# Side-chain replacements in a minibinder against a Clp R domain

A phenylalanine just after the N terminus marks this site on a Clp R domain-containing protein from Solirubrobacter. Beside it lie helices and loops carrying both hydrophobic and charged side chains. The starting design, a 94-residue minibinder, met this surface mainly through its second helix.

Target sequence: MFNKFTGEARLVVGDAVEIARDLGASNVEAEHLLLAVTRGGGPVAQALASVGLDFDGLSQALVAETTRSLAAVGVTADAVAFSPYVERPKFGTSAKLVLERALRAGIAEDDKRLSSKHIVLGALRAPTGTVPRALECADVDRAALTTKISALSA

Starting binder sequence: GISEEELRKILLEIEEIAFEEAKKLLKENGIEVTDEEELKSIRRQIRGGLNFYIGMREVLGELFEDVEEAFEEIKKFAKDLVEEIVEEFLKSRQ

Structure prediction before any mutation:
């Protein structure tokens, strides 16, 4: 099963752990997987960059989403600065769902390798959560982006 | 089960074993990697692969029963990971 992922996809998942740790997050979540993809360079990362979602653009969208979500419940964004630093964050629910979608697709397509394309699609197809809200904050057409990513070669 | 501290120690040890094995396999293929950025890339790929493996076991709910099982299973995965990393490295030099 684990050999279904390309080396590039495995590096994305591993880098997401490092990104979550460096950001002080308690868990690896879908947004950390997306941030890792933006660092990979290549057709998937270029497609994200084409709609303003390079590493910096995605980071800004995530900050905007956090600020908007906290303001809606009357909490300032600086409350997050006190989160404990975790040496090796565990996979959170949103990251697990992304990987499960990617893994199930690979099982169904027995002869195909899973790439960062499948990780991105798993994140974009989340019905709710931080990623869809961050893309809304950045005025990204999620359906159009999903189509663009789907059209890329694995 | 095993503790997070036990797992962390196993991962650090296997990362070092895997890194030395990768260098050994490259040398057996006529390549002695001395470039610091290439060495960092190899180590990043090993650490990334190990993080991926542990993450996927978490997703699938596949816990280790004890330290001995964890070490042997992670080492087994690391062996395959190193072989793949070396193979890709050799292809890039063509």

All complex structures and binding outcomes were computed, and none was measured. Each mutant was made from the best design so far, called the baseline, and compared with it.

## 1. M56L

Binder M56, in helix 2, packed against target F2, L99 and L103. With leucine there, predicted binding was about the same, and the baseline was kept. L56 contacted target M1 and F2, while binder V59 picked up target L99, so one set of hydrophobic contacts seems to have been traded for another.

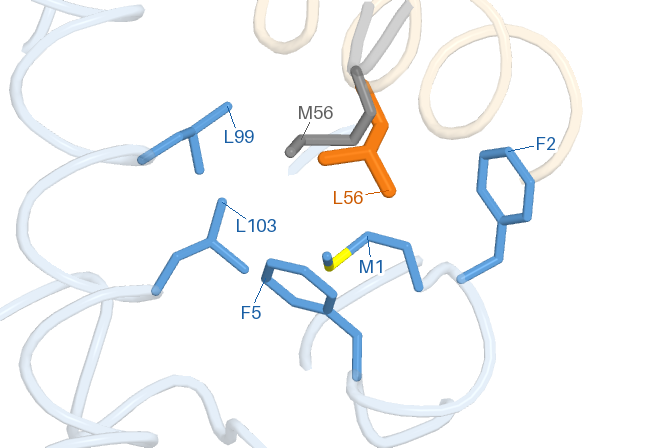
M56L with target M1, F2, F5, L99 and L103; in the close-ups the old side chain is gray, the new one orange and the target's residues blue. Here and below, any dashes link polar atoms that lie close in one sampled model; only those that persist from model to model count as bonds in the text.

## 2. G48A

Binder G48, in helix 2, only grazed target R10 and G14. The alanine mutant was predicted to bind better and became the baseline. A48 packed against target L11 and G14. Its methyl group probably filled space beside a target glycine, and alanine also favors a helix more than glycine does.

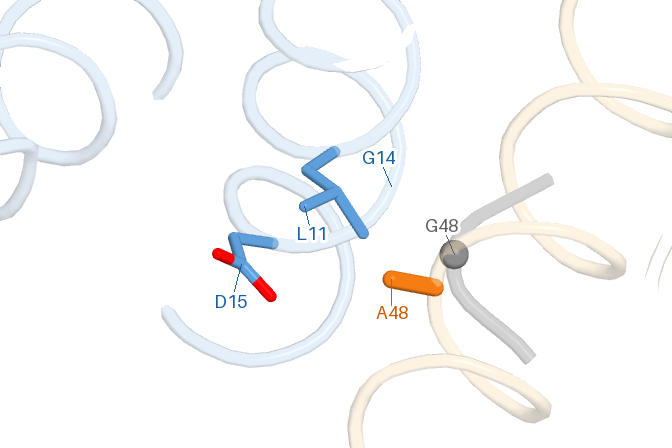
G48A with target L11, G14 and D15.

## 3. L60Y

Near the end of helix 2, binder L60 made marginal contact with target M1 and F2. Tyrosine outperformed it in silico and was carried forward. Y60 packed against target M1, suggesting that the longer, broader aromatic side chain reached a surface that leucine could hardly cover.

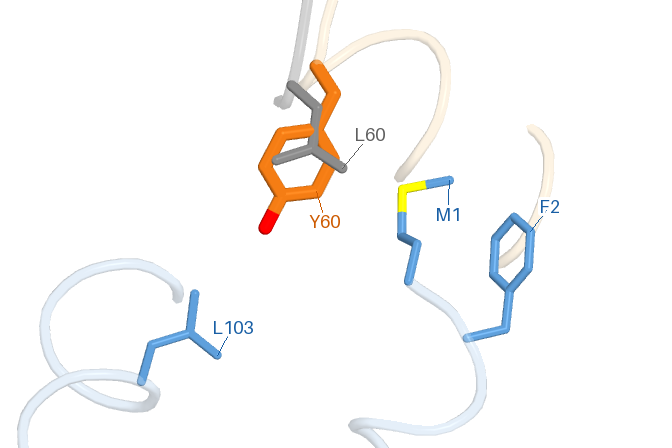
L60Y with target M1, F2 and L103.

## 4. R44K

Binder R44, in helix 2, formed a salt bridge with target D15. Lysine was predicted to bind worse and was not kept. Although still positive, K44 had no stable contact with the target. In this binding geometry, the bridge may have needed arginine's extra reach.

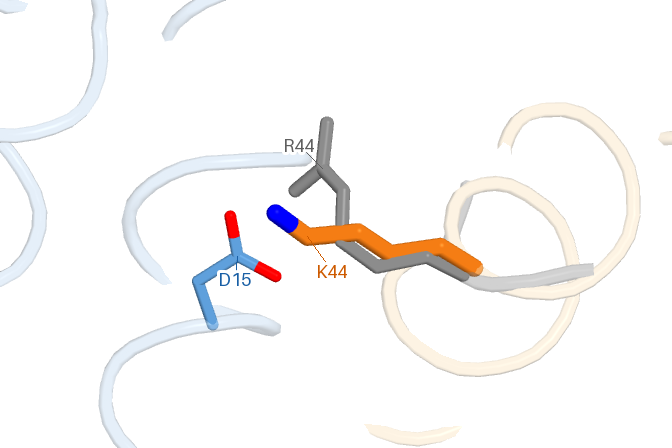
R44K with target D15.

## 5. Y60R

This replacement put arginine in place of binder Y60, which rested on target M1. The mutant underperformed in silico, so tyrosine stayed. R60 only brushed M1, much as leucine had. A flat ring apparently suited the methionine better than a flexible, charged chain.

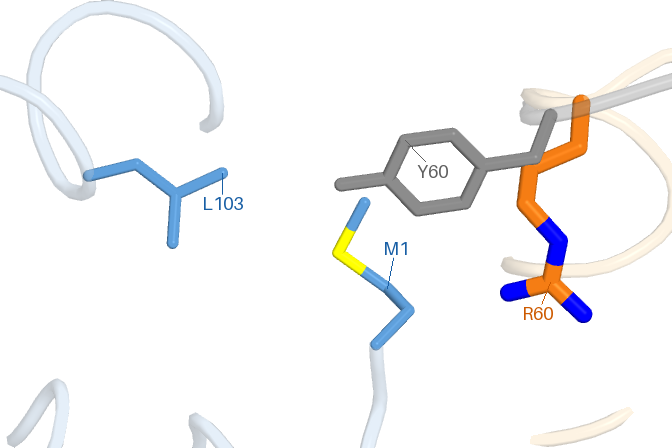
Y60R with target M1 and L103.

## 6. E4K

Binder E4, in helix 1, formed salt bridges with target R88 and K90 and also packed against K90. The charge reversal was predicted to bind worse and was dropped. K4 paired with target E87 instead. Binder N51 gained a backbone hydrogen bond with target R88, and binder R44 came close to the like-charged target R39. The new pairing apparently did not compensate for the bridges to the basic loop.

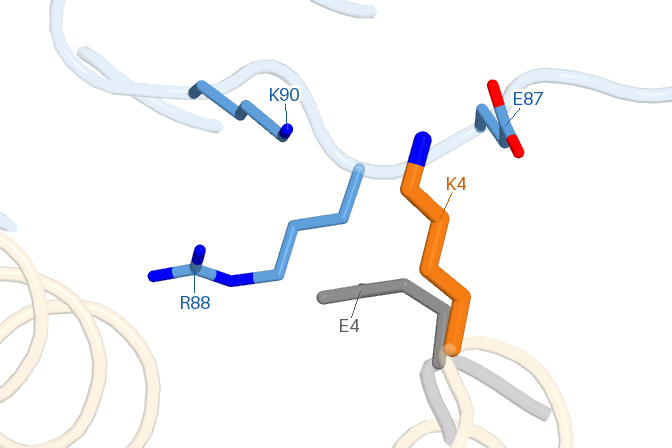
E4K with target E87, R88 and K90.

## 7. F52Q + E62D + F77Y

Binder F52, in helix 2, packed against target F2, F5, R10 and V13. Binder E62, in a loop, grazed target M1, and F77, in helix 3, packed against target F2. The triple mutant was predicted to bind far worse, leaving the baseline unchanged.

Q52 kept F5, R10 and V13 but lost F2, Y77 only skimmed target R10, and D62 made no lasting contact. Binder R44 and L81 gained packing against target L11 and R10, respectively, while binder R47 left target E18. Reduced cover of F2 and a polar amide among hydrophobic residues are plausible causes, but no replacement was tested alone.

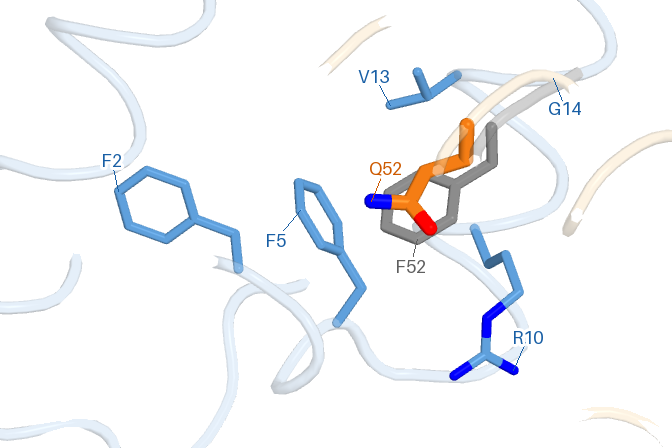
F52Q with target F2, F5, R10, V13 and G14.

## 8. R47F

Binder R47, in helix 2, lay against target E18. The phenylalanine mutant underperformed by a wide margin in silico and was discarded. F47 found no stable partner, and the binder shifted on the target. Binder Y60 gained target F2, but E4 lost its bridge to target R88, and A48 and N51 both lost contact with target G14. A bulky nonpolar ring probably fitted poorly at this charged edge.

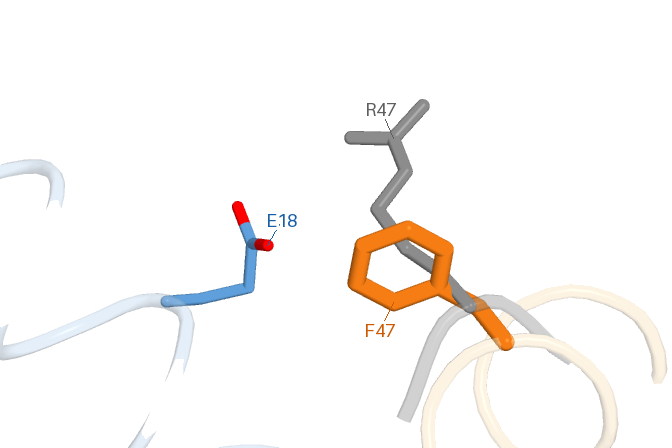
R47F with target E18.

## 9. E4Q

Glutamine replaced binder E4, the salt-bridge partner of target R88 and K90, with a neutral side chain of similar size. This mutant was predicted to bind worse, and glutamate was retained. Q4 had no persistent target contact. Together with E4K, this suggested that the negative charge was what mattered here.

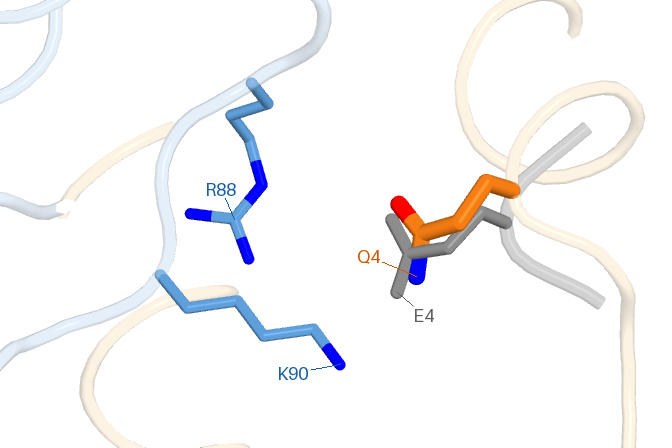
E4Q with target R88 and K90.

## 10. R44K + N51D

Binder R44 bridged to target D15. Binder N51, also in helix 2, packed against target G14 and V17 and hydrogen-bonded to the G14 backbone and to E18. Predicted binding was far worse with both replaced, and neither change was adopted.

K44 lost the bridge and sat near target R39. D51 kept V17 and bridged to target R88, but lost the hydrogen bonds and faced the like-charged E18. Binder Y60 gained target L103, while R47 and V59 lost target E18 and F91, respectively. R44K alone had cost less, so aspartate probably added to the penalty in this geometry, since it cannot donate hydrogen bonds as asparagine does.

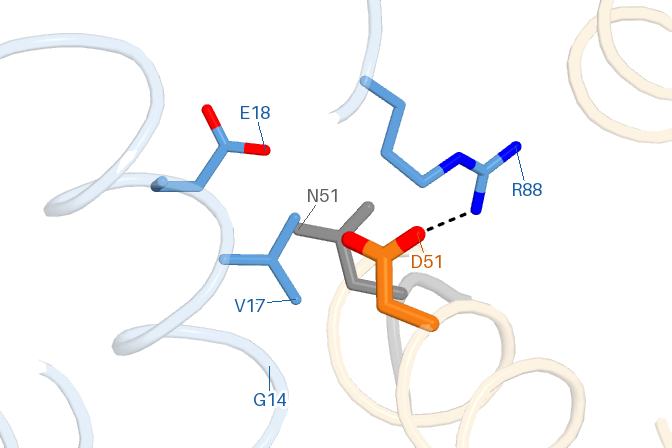
N51D with target G14, V17, E18 and R88.

## 11. E62W

Binder E62, in the loop after helix 2, had only a glancing contact with target M1. Tryptophan performed about equally in silico, and the baseline stood. W62 did pack against target F2, and the contacts do not explain why this brought no gain.

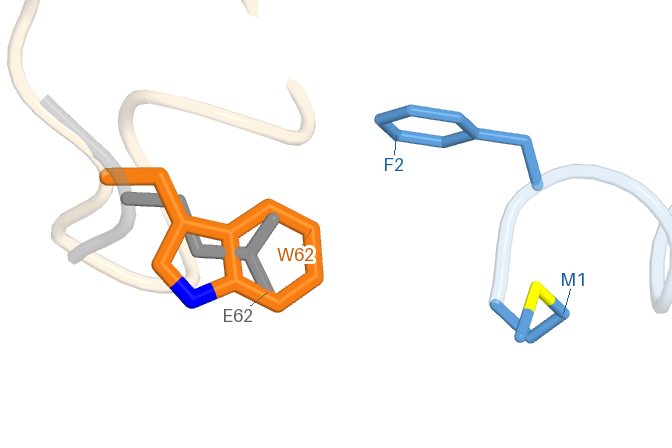
E62W with target M1 and F2.

## 12. M56I

In the current baseline, binder M56 packed against target M1, F2 and F5. Isoleucine left predicted binding essentially unchanged and was not carried forward. I56 kept F2 and F5, and binder R57 gained contact with F2. As with leucine, the position appeared to tolerate another hydrophobic side chain of similar size.

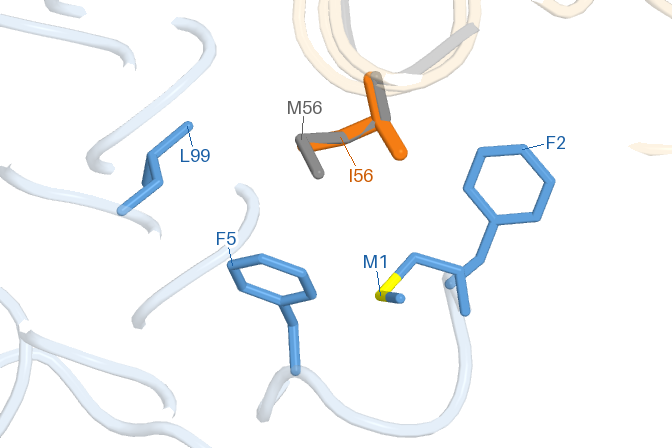
M56I with target M1, F2, F5 and L99.

## 13. F52I + M56L + K91E

Binder F52 contacted target F2, F5, R10 and V13, and M56 contacted target M1, F2 and F5. Binder K91, in helix 3, had no stable target contact. The combination was predicted to bind better and became the baseline.

The binder settled into a different position. I52 packed against target F5 and V13, L56 against target F2, L99 and E100, and E91 remained out of contact. New salt bridges joined binder E15 to target R88 and binder R44 to target E18, and binder Q45 hydrogen-bonded to target R10. Binder E4, R47 and A48 lost their respective contacts with target R88, E18 and L11. A smaller, still hydrophobic residue at 52 may have let helix 2 reseat. M56L alone had been neutral on the starting design, but the gain cannot be assigned to any one replacement.

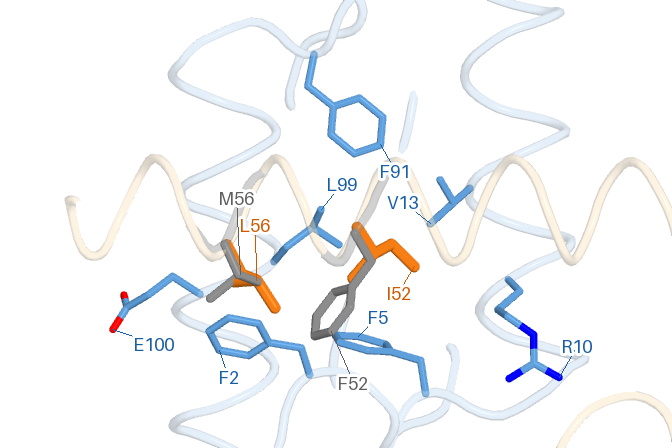
F52I + M56L, with the old binder laid onto the new pose, beside target F2, F5, R10, V13, F91, L99 and E100.

## 14. N51D

After the shift, binder N51 packed against target F91. The aspartate mutant was predicted to bind about as well as the baseline, which was kept. D51 retained F91 and added a salt bridge to target R88. Unlike in mutant 10, there were no hydrogen bonds to target G14 or E18 to lose, which may explain the tolerance.

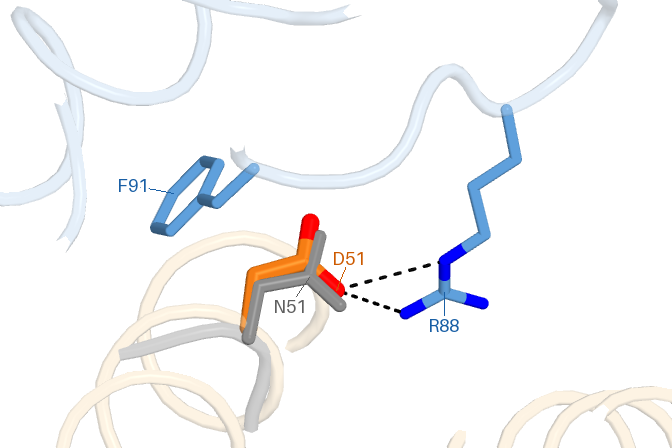
N51D with target R88 and F91.

## 15. E88A

Binder E88, in helix 3, formed salt bridges with target R10 and R113 and a hydrogen bond to the backbone of target G7. Alanine underperformed heavily in silico and was rejected. A88 made no stable contact, and a new bridge from binder E84 to target R10 did not make up the loss. The carboxylate at 88 probably anchored helix 3 to this basic patch.

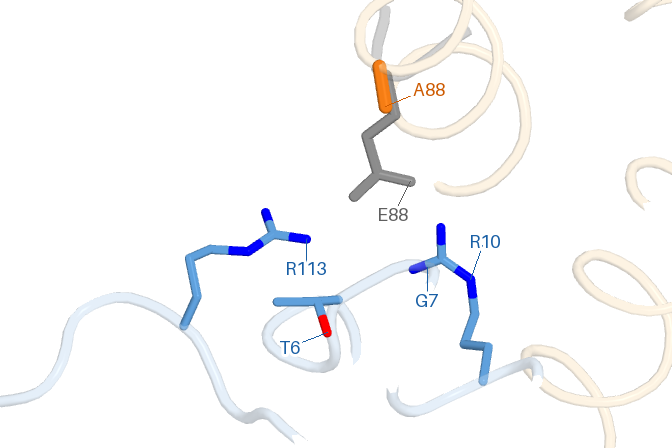
E88A with target T6, G7, R10 and R113.

## 16. R44K + G55A

Binder R44 now bridged to target D15 and E18, while G55, also in helix 2, just reached target K96. The double mutant outperformed the baseline in silico and replaced it.

K44 kept both bridges and added packing against target L11 and G14. A55 packed against K96, and binder L12 gained target R88. The shifted geometry apparently brought the acidic residues within reach of lysine, in contrast to mutants 4 and 10, and A55 may have filled a small gap. The contributions of the two replacements were not separated.

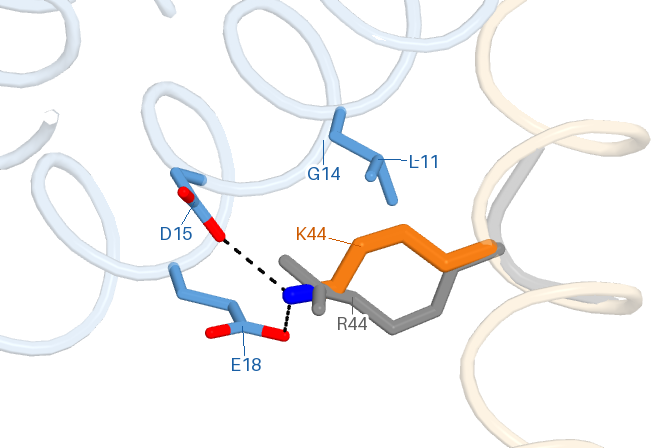
R44K with target L11, G14, D15 and E18.

## Final design and preferences of the target

The best design was mutant 16, carrying R44K + G48A + F52I + G55A + M56L + L60Y + K91E. It was predicted to bind far better than the starting design, with a confidently modelled interface.

Final binder sequence: GISEEELRKILLEIEEIAFEEAKKLLKENGIEVTDEEELKSIRKQIRAGLNIYIALREVYGELFEDVEEAFEEIKKFAKDLVEEIVEEFLESRQ

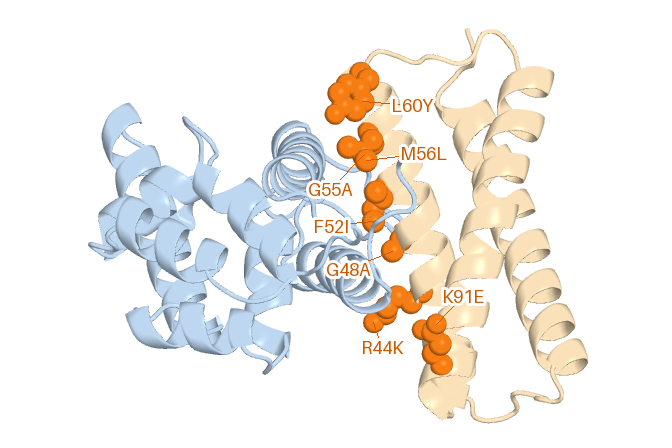
The final complex, with the target pale blue, the binder pale orange and side chains that differ from the start as orange spheres.

The predictions favored a hydrophobic face on helix 2 covering target F2, F5, V13, L99 and L103. Binder positions 52 and 56 suited medium-sized nonpolar side chains, and 60 favored tyrosine over leucine or arginine. Alanine was preferred to glycine at 48 and also fitted at 55, although it was never tested alone there.

Around this core, the predictions favored complementary charges: glutamate at binder 88 for target R10 and R113, glutamate at binder 4 for the target loop bearing R88 and K90, and a basic residue at binder 44 for target D15 and E18. Lysine at 44 succeeded only after the shift, and alongside G55A. The changes to avoid were removing either glutamate, placing phenylalanine at 47 and, more tentatively, making 52 polar or setting an acidic residue against target E18.